# Nanobody design against a DUF3892 domain-containing protein

The target is a bacterial DUF3892 domain-containing protein.

Target sequence: MTEIEITGIRKDNGNHENPFEAISHYRWVQHGTDNGGISPRLKVVGWLDDGVKAYVERVRPRAYCYVNTSRNGTRFLQTEADATEQNNLLKLPEV

Starting nanobody, numbered sequentially along the chain: QVQLVESGGGSVQAGGSLRLSCAASGRTSSIGDMAWFRQAPGKERENVAVIGRDGDGLYYAESVKGRFTISRDNAKNTVYLQMNSLKPEDTAVYYCAARRPGSTRFPTESAFDYWGQGTQVTVSS

All structures and outcomes here are computed predictions, and none has been tested in the lab.

1. P107->I changes a CDR3 proline that rests against W47, on a helix of the target. The variant scores below the starting design, which remains the reference, meaning the best design so far and the base for the next edit. No reliable binding pose is predicted. Proline restricts the backbone, so it may hold the loop against the tryptophan in a way that isoleucine cannot.

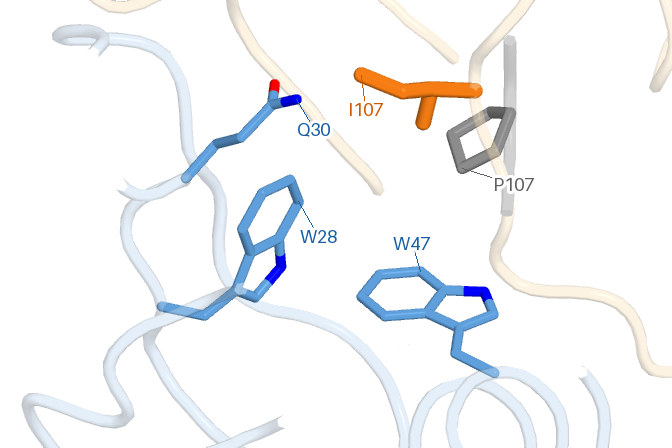
P107->I near target W28, Q30 and W47, with the old side chain in gray, the new one in orange and target residues in blue. Dashes in these pictures mark polar contacts in a single prediction; a bond that most other predictions lack is treated as absent in the text.

2. R105->Y replaces a CDR3 arginine that has a backbone hydrogen bond with target W47. This design scores below the reference and is dropped. Its placement on the target is uncertain, and the backbone bond alone does not explain why the side chain matters. One possibility is that a flexible, positive residue suits the area near target D50 better than a rigid ring does.

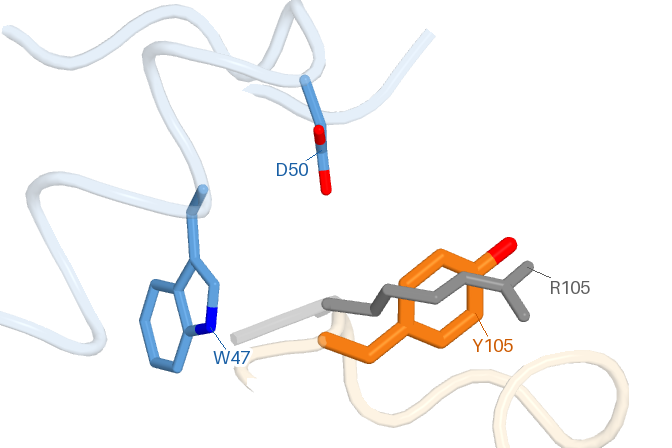
R105->Y beside target W47 and D50, overlaid on the earlier pose.

3. D56->A removes the carboxylate from a CDR2 residue that has no consistent contact with the target. The result scores below the reference, so the aspartate stays. The variant has no dependable pose, and there is no lost contact to account for that. Aspartate often favors tight turns and may be helping to shape this glycine-rich loop.

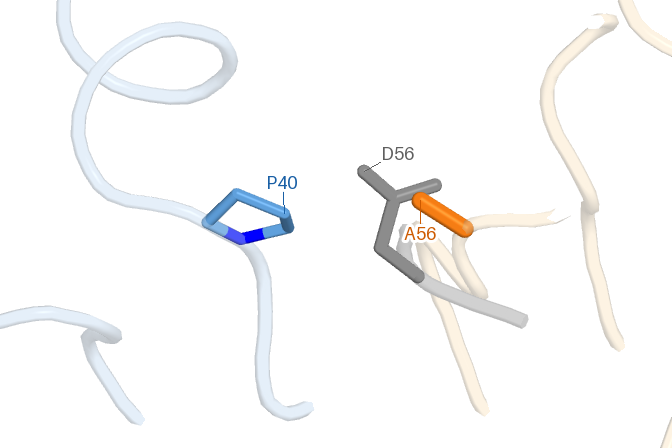
D56->A shown with target P40.

4. G57->L adds a side chain at a CDR2 position that only grazes target I38 and P40. The variant scores above the reference and takes its place, so L57 is carried forward. The backbone of L57 now forms a hydrogen bond with the backbone of I38, on a target strand, while binder Y59 loses its packing against target G36. Because the new bond is between main chains, leucine probably helps by steering a flexible loop toward a shape that pairs with the strand.

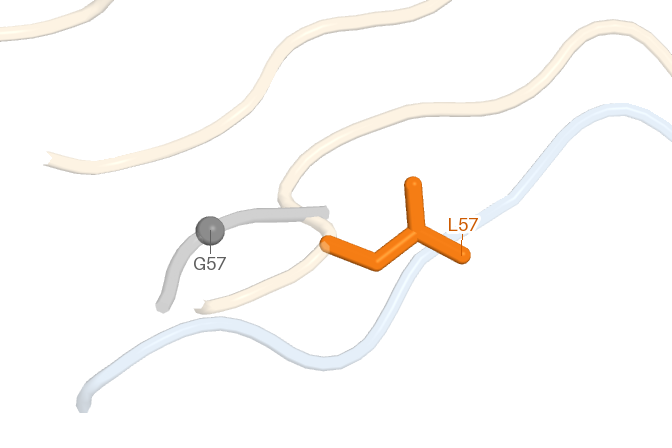
G57->L, with the earlier binder overlaid on the new pose and no target residue near enough to draw.

5. D56->N + R105->H alters two loops at once. In the current reference, binder D56 makes a hydrogen bond to target H25, and binder R105 keeps its backbone bond with target W47. The pair scores far below the reference and is discarded. The prediction settles on no clear binding mode. Losing the negative charge near the target histidine could be responsible, as could replacing the long, positive arginine, and the two effects cannot be separated here.

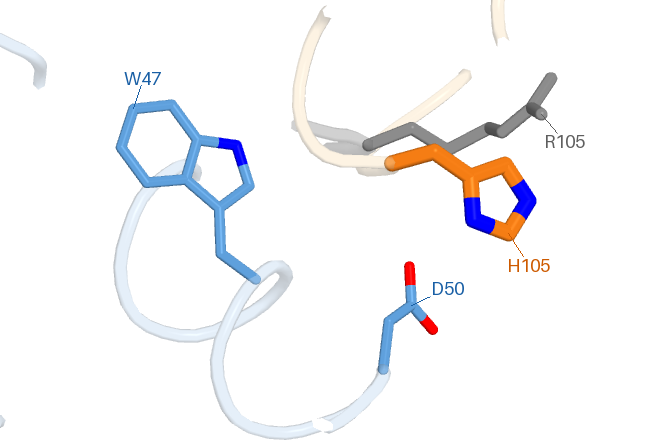
The R105->H edit next to target W47 and D50.

6. D33->Y + F106->V changes the CDR1 aspartate that forms a salt bridge with target K43, along with the CDR3 phenylalanine that sits against target T2, W28, Q30 and W47. Together the edits score far below the reference, and neither is kept. No trustworthy pose emerges. Tyrosine cannot supply the charge for the salt bridge, and valine is probably too short to span the patch that the ring covers. Either loss might be enough.

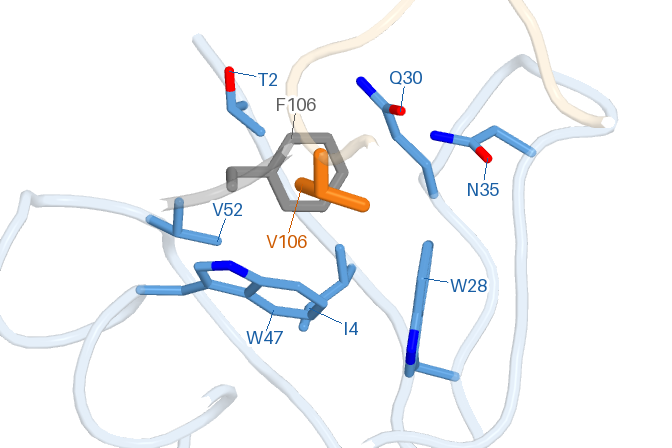
The F106->V edit among target T2, I4, W28, Q30, N35, W47 and V52.

7. L57->T puts a small polar residue at the position whose backbone bonds to target I38. Threonine scores below the reference, and leucine is retained. T57 only brushes that isoleucine and the backbone bond is gone, although binder T104 gains a hydrogen bond to target D50. With both glycine and threonine, the missing bond accompanies a poorer result, which suggests that pairing with the strand is worth more than the new polar contact.

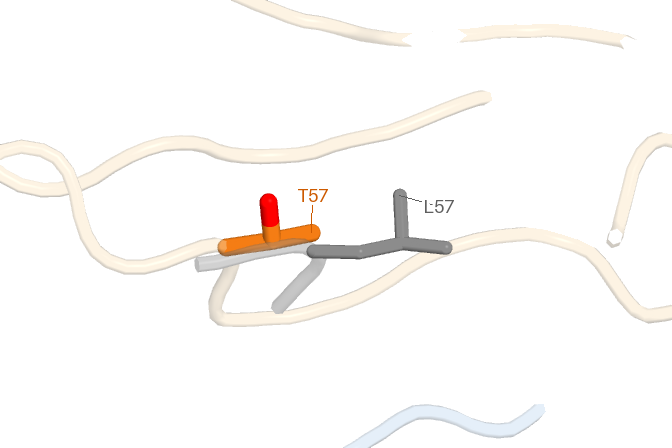
L57->T, with no target residue close enough to be shown.

8. Y59->R replaces a CDR2 tyrosine that lies against target W28 and N35 and also forms a hydrogen bond with the latter. The design scores far below the reference and is set aside. It cannot be placed on the target with confidence. Arginine can stack on tryptophan and donate hydrogen bonds, but its charge and flexibility seem to make it a poor substitute for a neutral ring here.

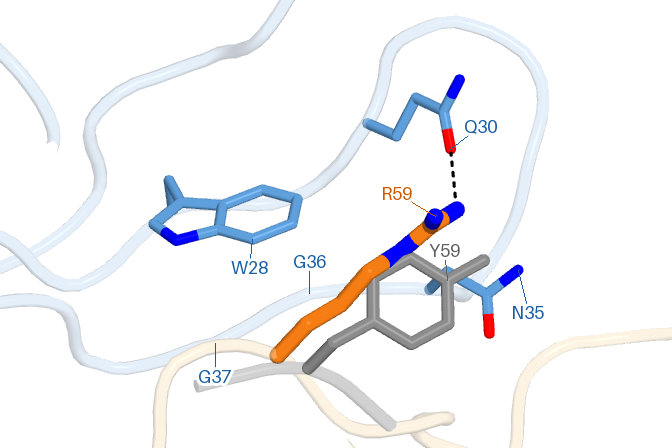
Y59->R with target W28, Q30, N35, G36 and G37.

9. Y59->H + S103->E puts a smaller ring in place of the tyrosine that touches target W28 and N35. It also changes a CDR3 serine that has a backbone hydrogen bond with target K43. This combination scores far below the reference, which stands. Without a reliable pose, the new contacts are unknown. Histidine may be too polar to pack as tyrosine does, or glutamate may be too large for the serine's place, despite carrying a charge opposite to that of the target lysine.

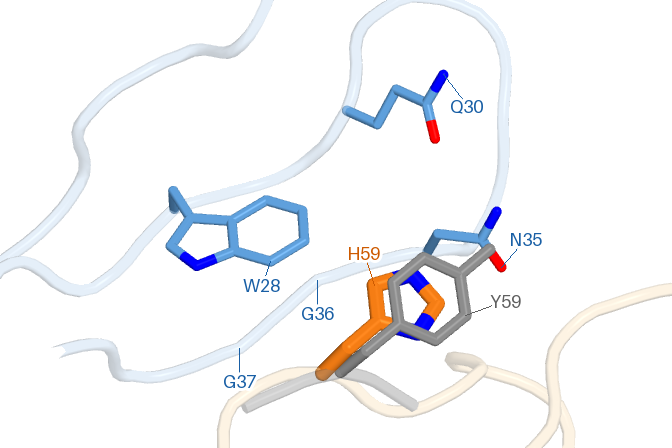
The Y59->H edit near target W28, Q30 and N35 through G37.

10. S103->A + F106->W makes two fairly conservative changes in CDR3. The serine has the backbone bond with target K43, and the phenylalanine contacts target T2, W28, Q30 and W47. The variant scores far below the reference and is not pursued. Its binding geometry is unresolved. The larger indole may not fit beside the two target tryptophans, or the serine hydroxyl may help support the loop, but neither edit is tested alone.

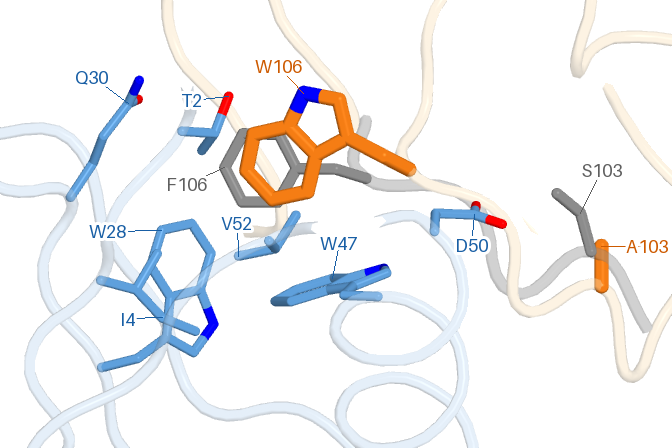
S103->A + F106->W with target T2, I4, W28, Q30, W47, D50 and V52.

11. D33->T + S103->G edits two binder residues that engage target K43, the first through a salt bridge and the second through a backbone hydrogen bond. The result scores far below the reference, so both original residues stay. No convincing complex is predicted. Threonine removes the countercharge for that lysine, which may be especially costly because the positive binder residue R99 lies close to it. Glycine could also loosen CDR3.

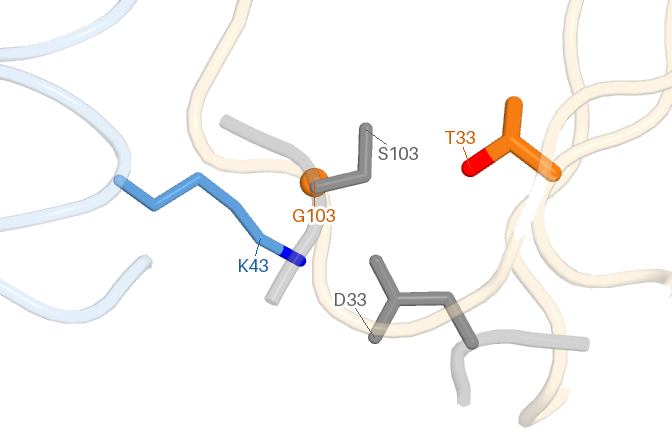
D33->T + S103->G around target K43.

12. Y59->N + S103->Q introduces two amide side chains, replacing the ring that meets target W28 and N35 and the serine bonded to target K43. Again the design scores far below the reference and is dropped. The pose is too uncertain to assign contacts. Asparagine can still make hydrogen bonds but offers little surface to a tryptophan, which is a plausible cause, though the longer glutamine may contribute.

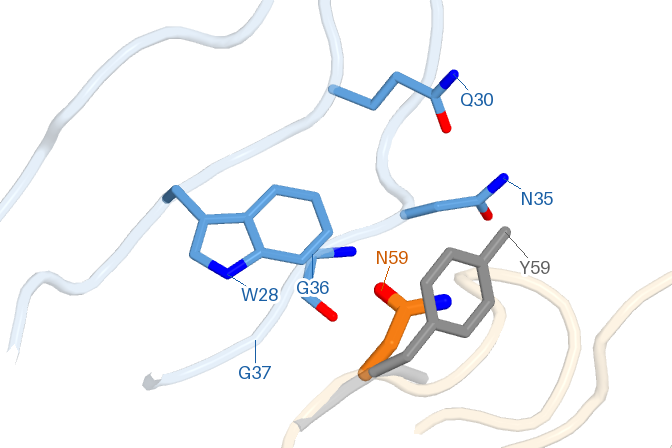
The Y59->N edit overlaid on the earlier pose, with target W28, Q30, N35, G36 and G37.

13. Y59->D changes only the tyrosine, with its packing against target W28 and N35 and its hydrogen bond to that asparagine. Aspartate scores far below the reference and is rejected. The variant finds no well-defined position on the target. Since a positive and a negative residue each do badly as single edits, the likely problem is trading a ring for a charged group, whatever its sign.

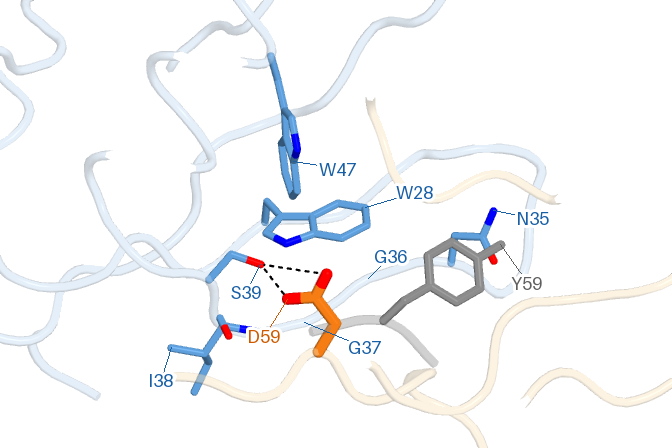
Y59->D with target W28, N35 through S39, and W47.

14. L57->I + L58->R alters neighboring CDR2 residues. Binder L57 pairs its backbone with target I38, while binder L58 has a backbone hydrogen bond with target S39 and lies against target S39 and K43. The double edit scores far below the reference, and both leucines remain. There is no reliable pose to inspect. Arginine would bring another positive charge close to the target lysine, and isoleucine, which branches next to the backbone as threonine does, might disturb the strand pairing.

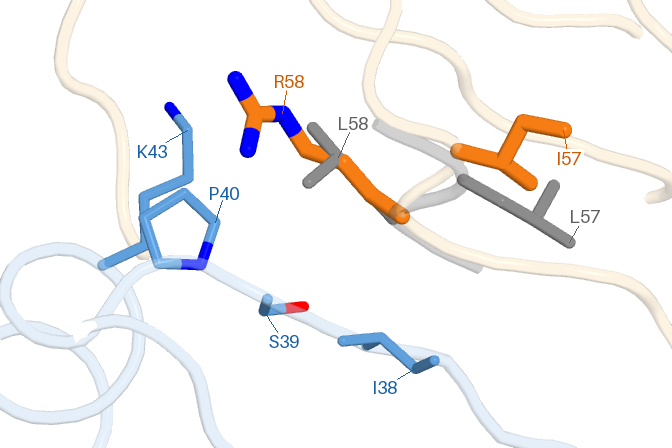
L57->I + L58->R overlaid on the earlier pose, beside target I38, S39, P40 and K43.

15. D56->Y swaps the aspartate that bonds to target H25 for a large aromatic residue. It scores far below the reference and is not carried forward. The prediction leaves the binder's position in doubt. Alanine, asparagine in a double edit, and tyrosine all appear in poorer designs, so this site probably favors a short, acidic side chain. That would suit both the loop's turn and the area near target H25 and R10.

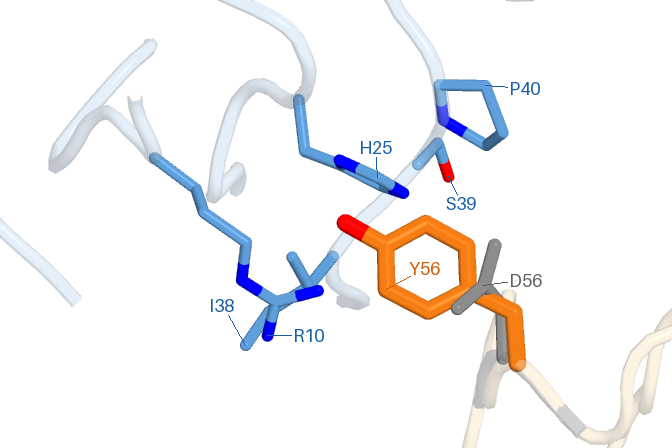
D56->Y overlaid on the earlier pose, with target R10, H25, I38, S39 and P40.

16. Y59->F + R105->K removes the hydroxyl from the tyrosine that contacts target W28 and N35 and hydrogen-bonds to the latter. It also exchanges one positive residue for another at the position with a backbone bond to target W47. The pair scores far above the reference and becomes the new reference. F59 keeps both packing contacts without the hydrogen bond, and K105 keeps the backbone bond. The ring at binder position 59 therefore seems to matter more than its hydroxyl. These contacts do not explain so large a gain, and neither edit can be credited alone.

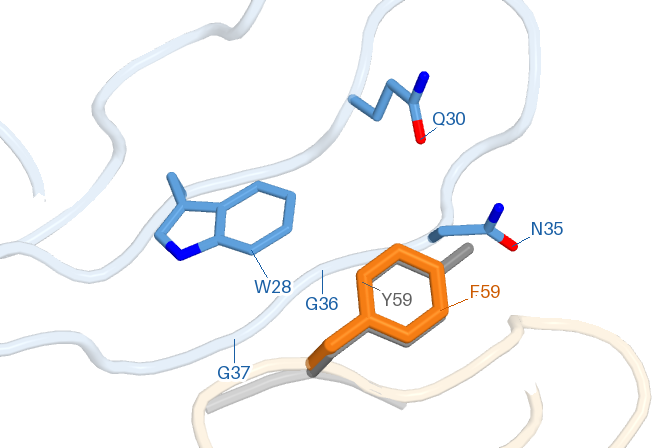
The Y59->F edit beside target W28, Q30, N35, G36 and G37.

17. F106->E puts a carboxylate where the CDR3 ring nestles against target T2, W28, Q30 and W47. Against the new reference, the variant scores far below, so phenylalanine stays. No credible pose is obtained. Burying a charge beside two tryptophans is likely to be costly, and glutamate lacks the ring's broad nonpolar face. As a single edit, this is the most direct evidence that binder F106 matters.

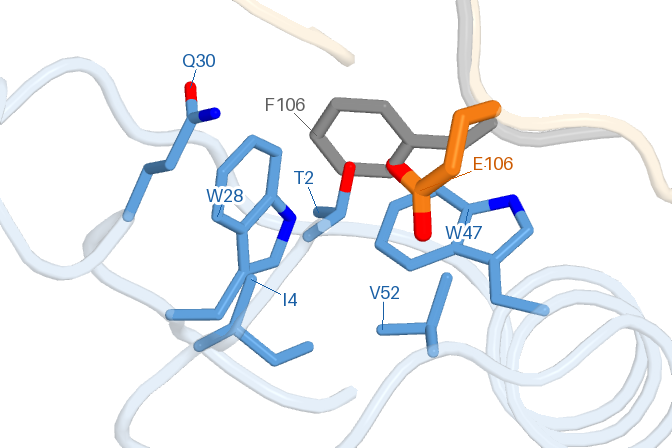
F106->E overlaid on the earlier pose, among target T2, I4, W28, Q30, W47 and V52.

18. S103->R + T104->S changes adjacent CDR3 residues that both meet target K43, the serine by a backbone hydrogen bond and the threonine by packing. The design scores far below the reference, and neither edit is adopted. R103 makes no consistent contact with the target, and S104 only skims target W47 and D50, so both links to the lysine are lost. Arginine's bulk and charge may push the loop away, and the loss of threonine's methyl group may reduce packing.

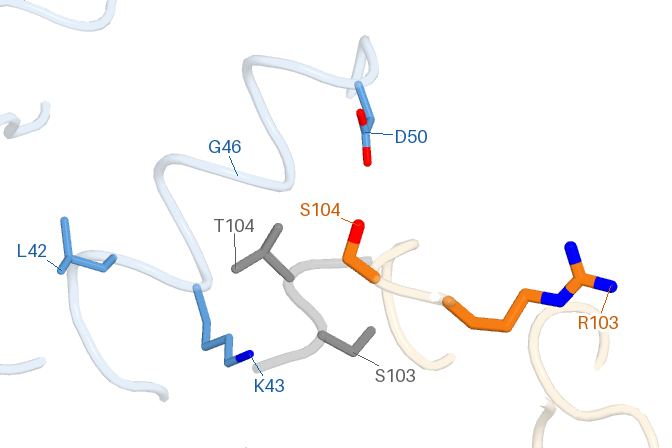
S103->R + T104->S with target L42, K43, G46 and D50.

The best design overall is the reference from round 16, which carries G57->L + Y59->F + R105->K. It scores far above the starting nanobody, and its interface is predicted with moderate confidence.

Final sequence: QVQLVESGGGSVQAGGSLRLSCAASGRTSSIGDMAWFRQAPGKERENVAVIGRDGDLLFYAESVKGRFTISRDNAKNTVYLQMNSLKPEDTAVYYCAARRPGSTKFPTESAFDYWGQGTQVTVSS

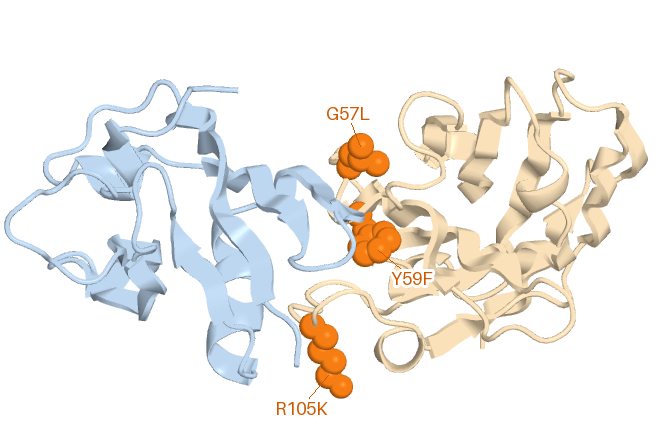
The whole final complex, with the target in pale blue, the binder in pale orange and the side chains that differ from the start as orange spheres.

The predictions favor a binder that pairs its backbone with the target strand from G36 to S39. Binder L57 bonds to target I38, binder L58 to target S39, and framework Y60 to target G36, while framework E62 adds contacts with target D34 and N35. Leucine is the best residue tried at binder position 57, and the neighboring positions do best with leucine at 58 and aspartate at 56, facing target H25.

Around target W28 and W47, the predictions favor phenylalanine rings at binder positions 59 and 106, supported by P107 and a flexible, positive residue at 105, which is lysine in the best design. Target K43 is best met by an acid at binder position 33, with the small S103 and T104 alongside, although the evidence for these three comes only from paired edits. For predicted binding, the changes to avoid are charged residues in place of either ring and loss of the acid at binder position 56. Less certainly, it also appears best to avoid resizing binder F106 or adding positive charge near target K43.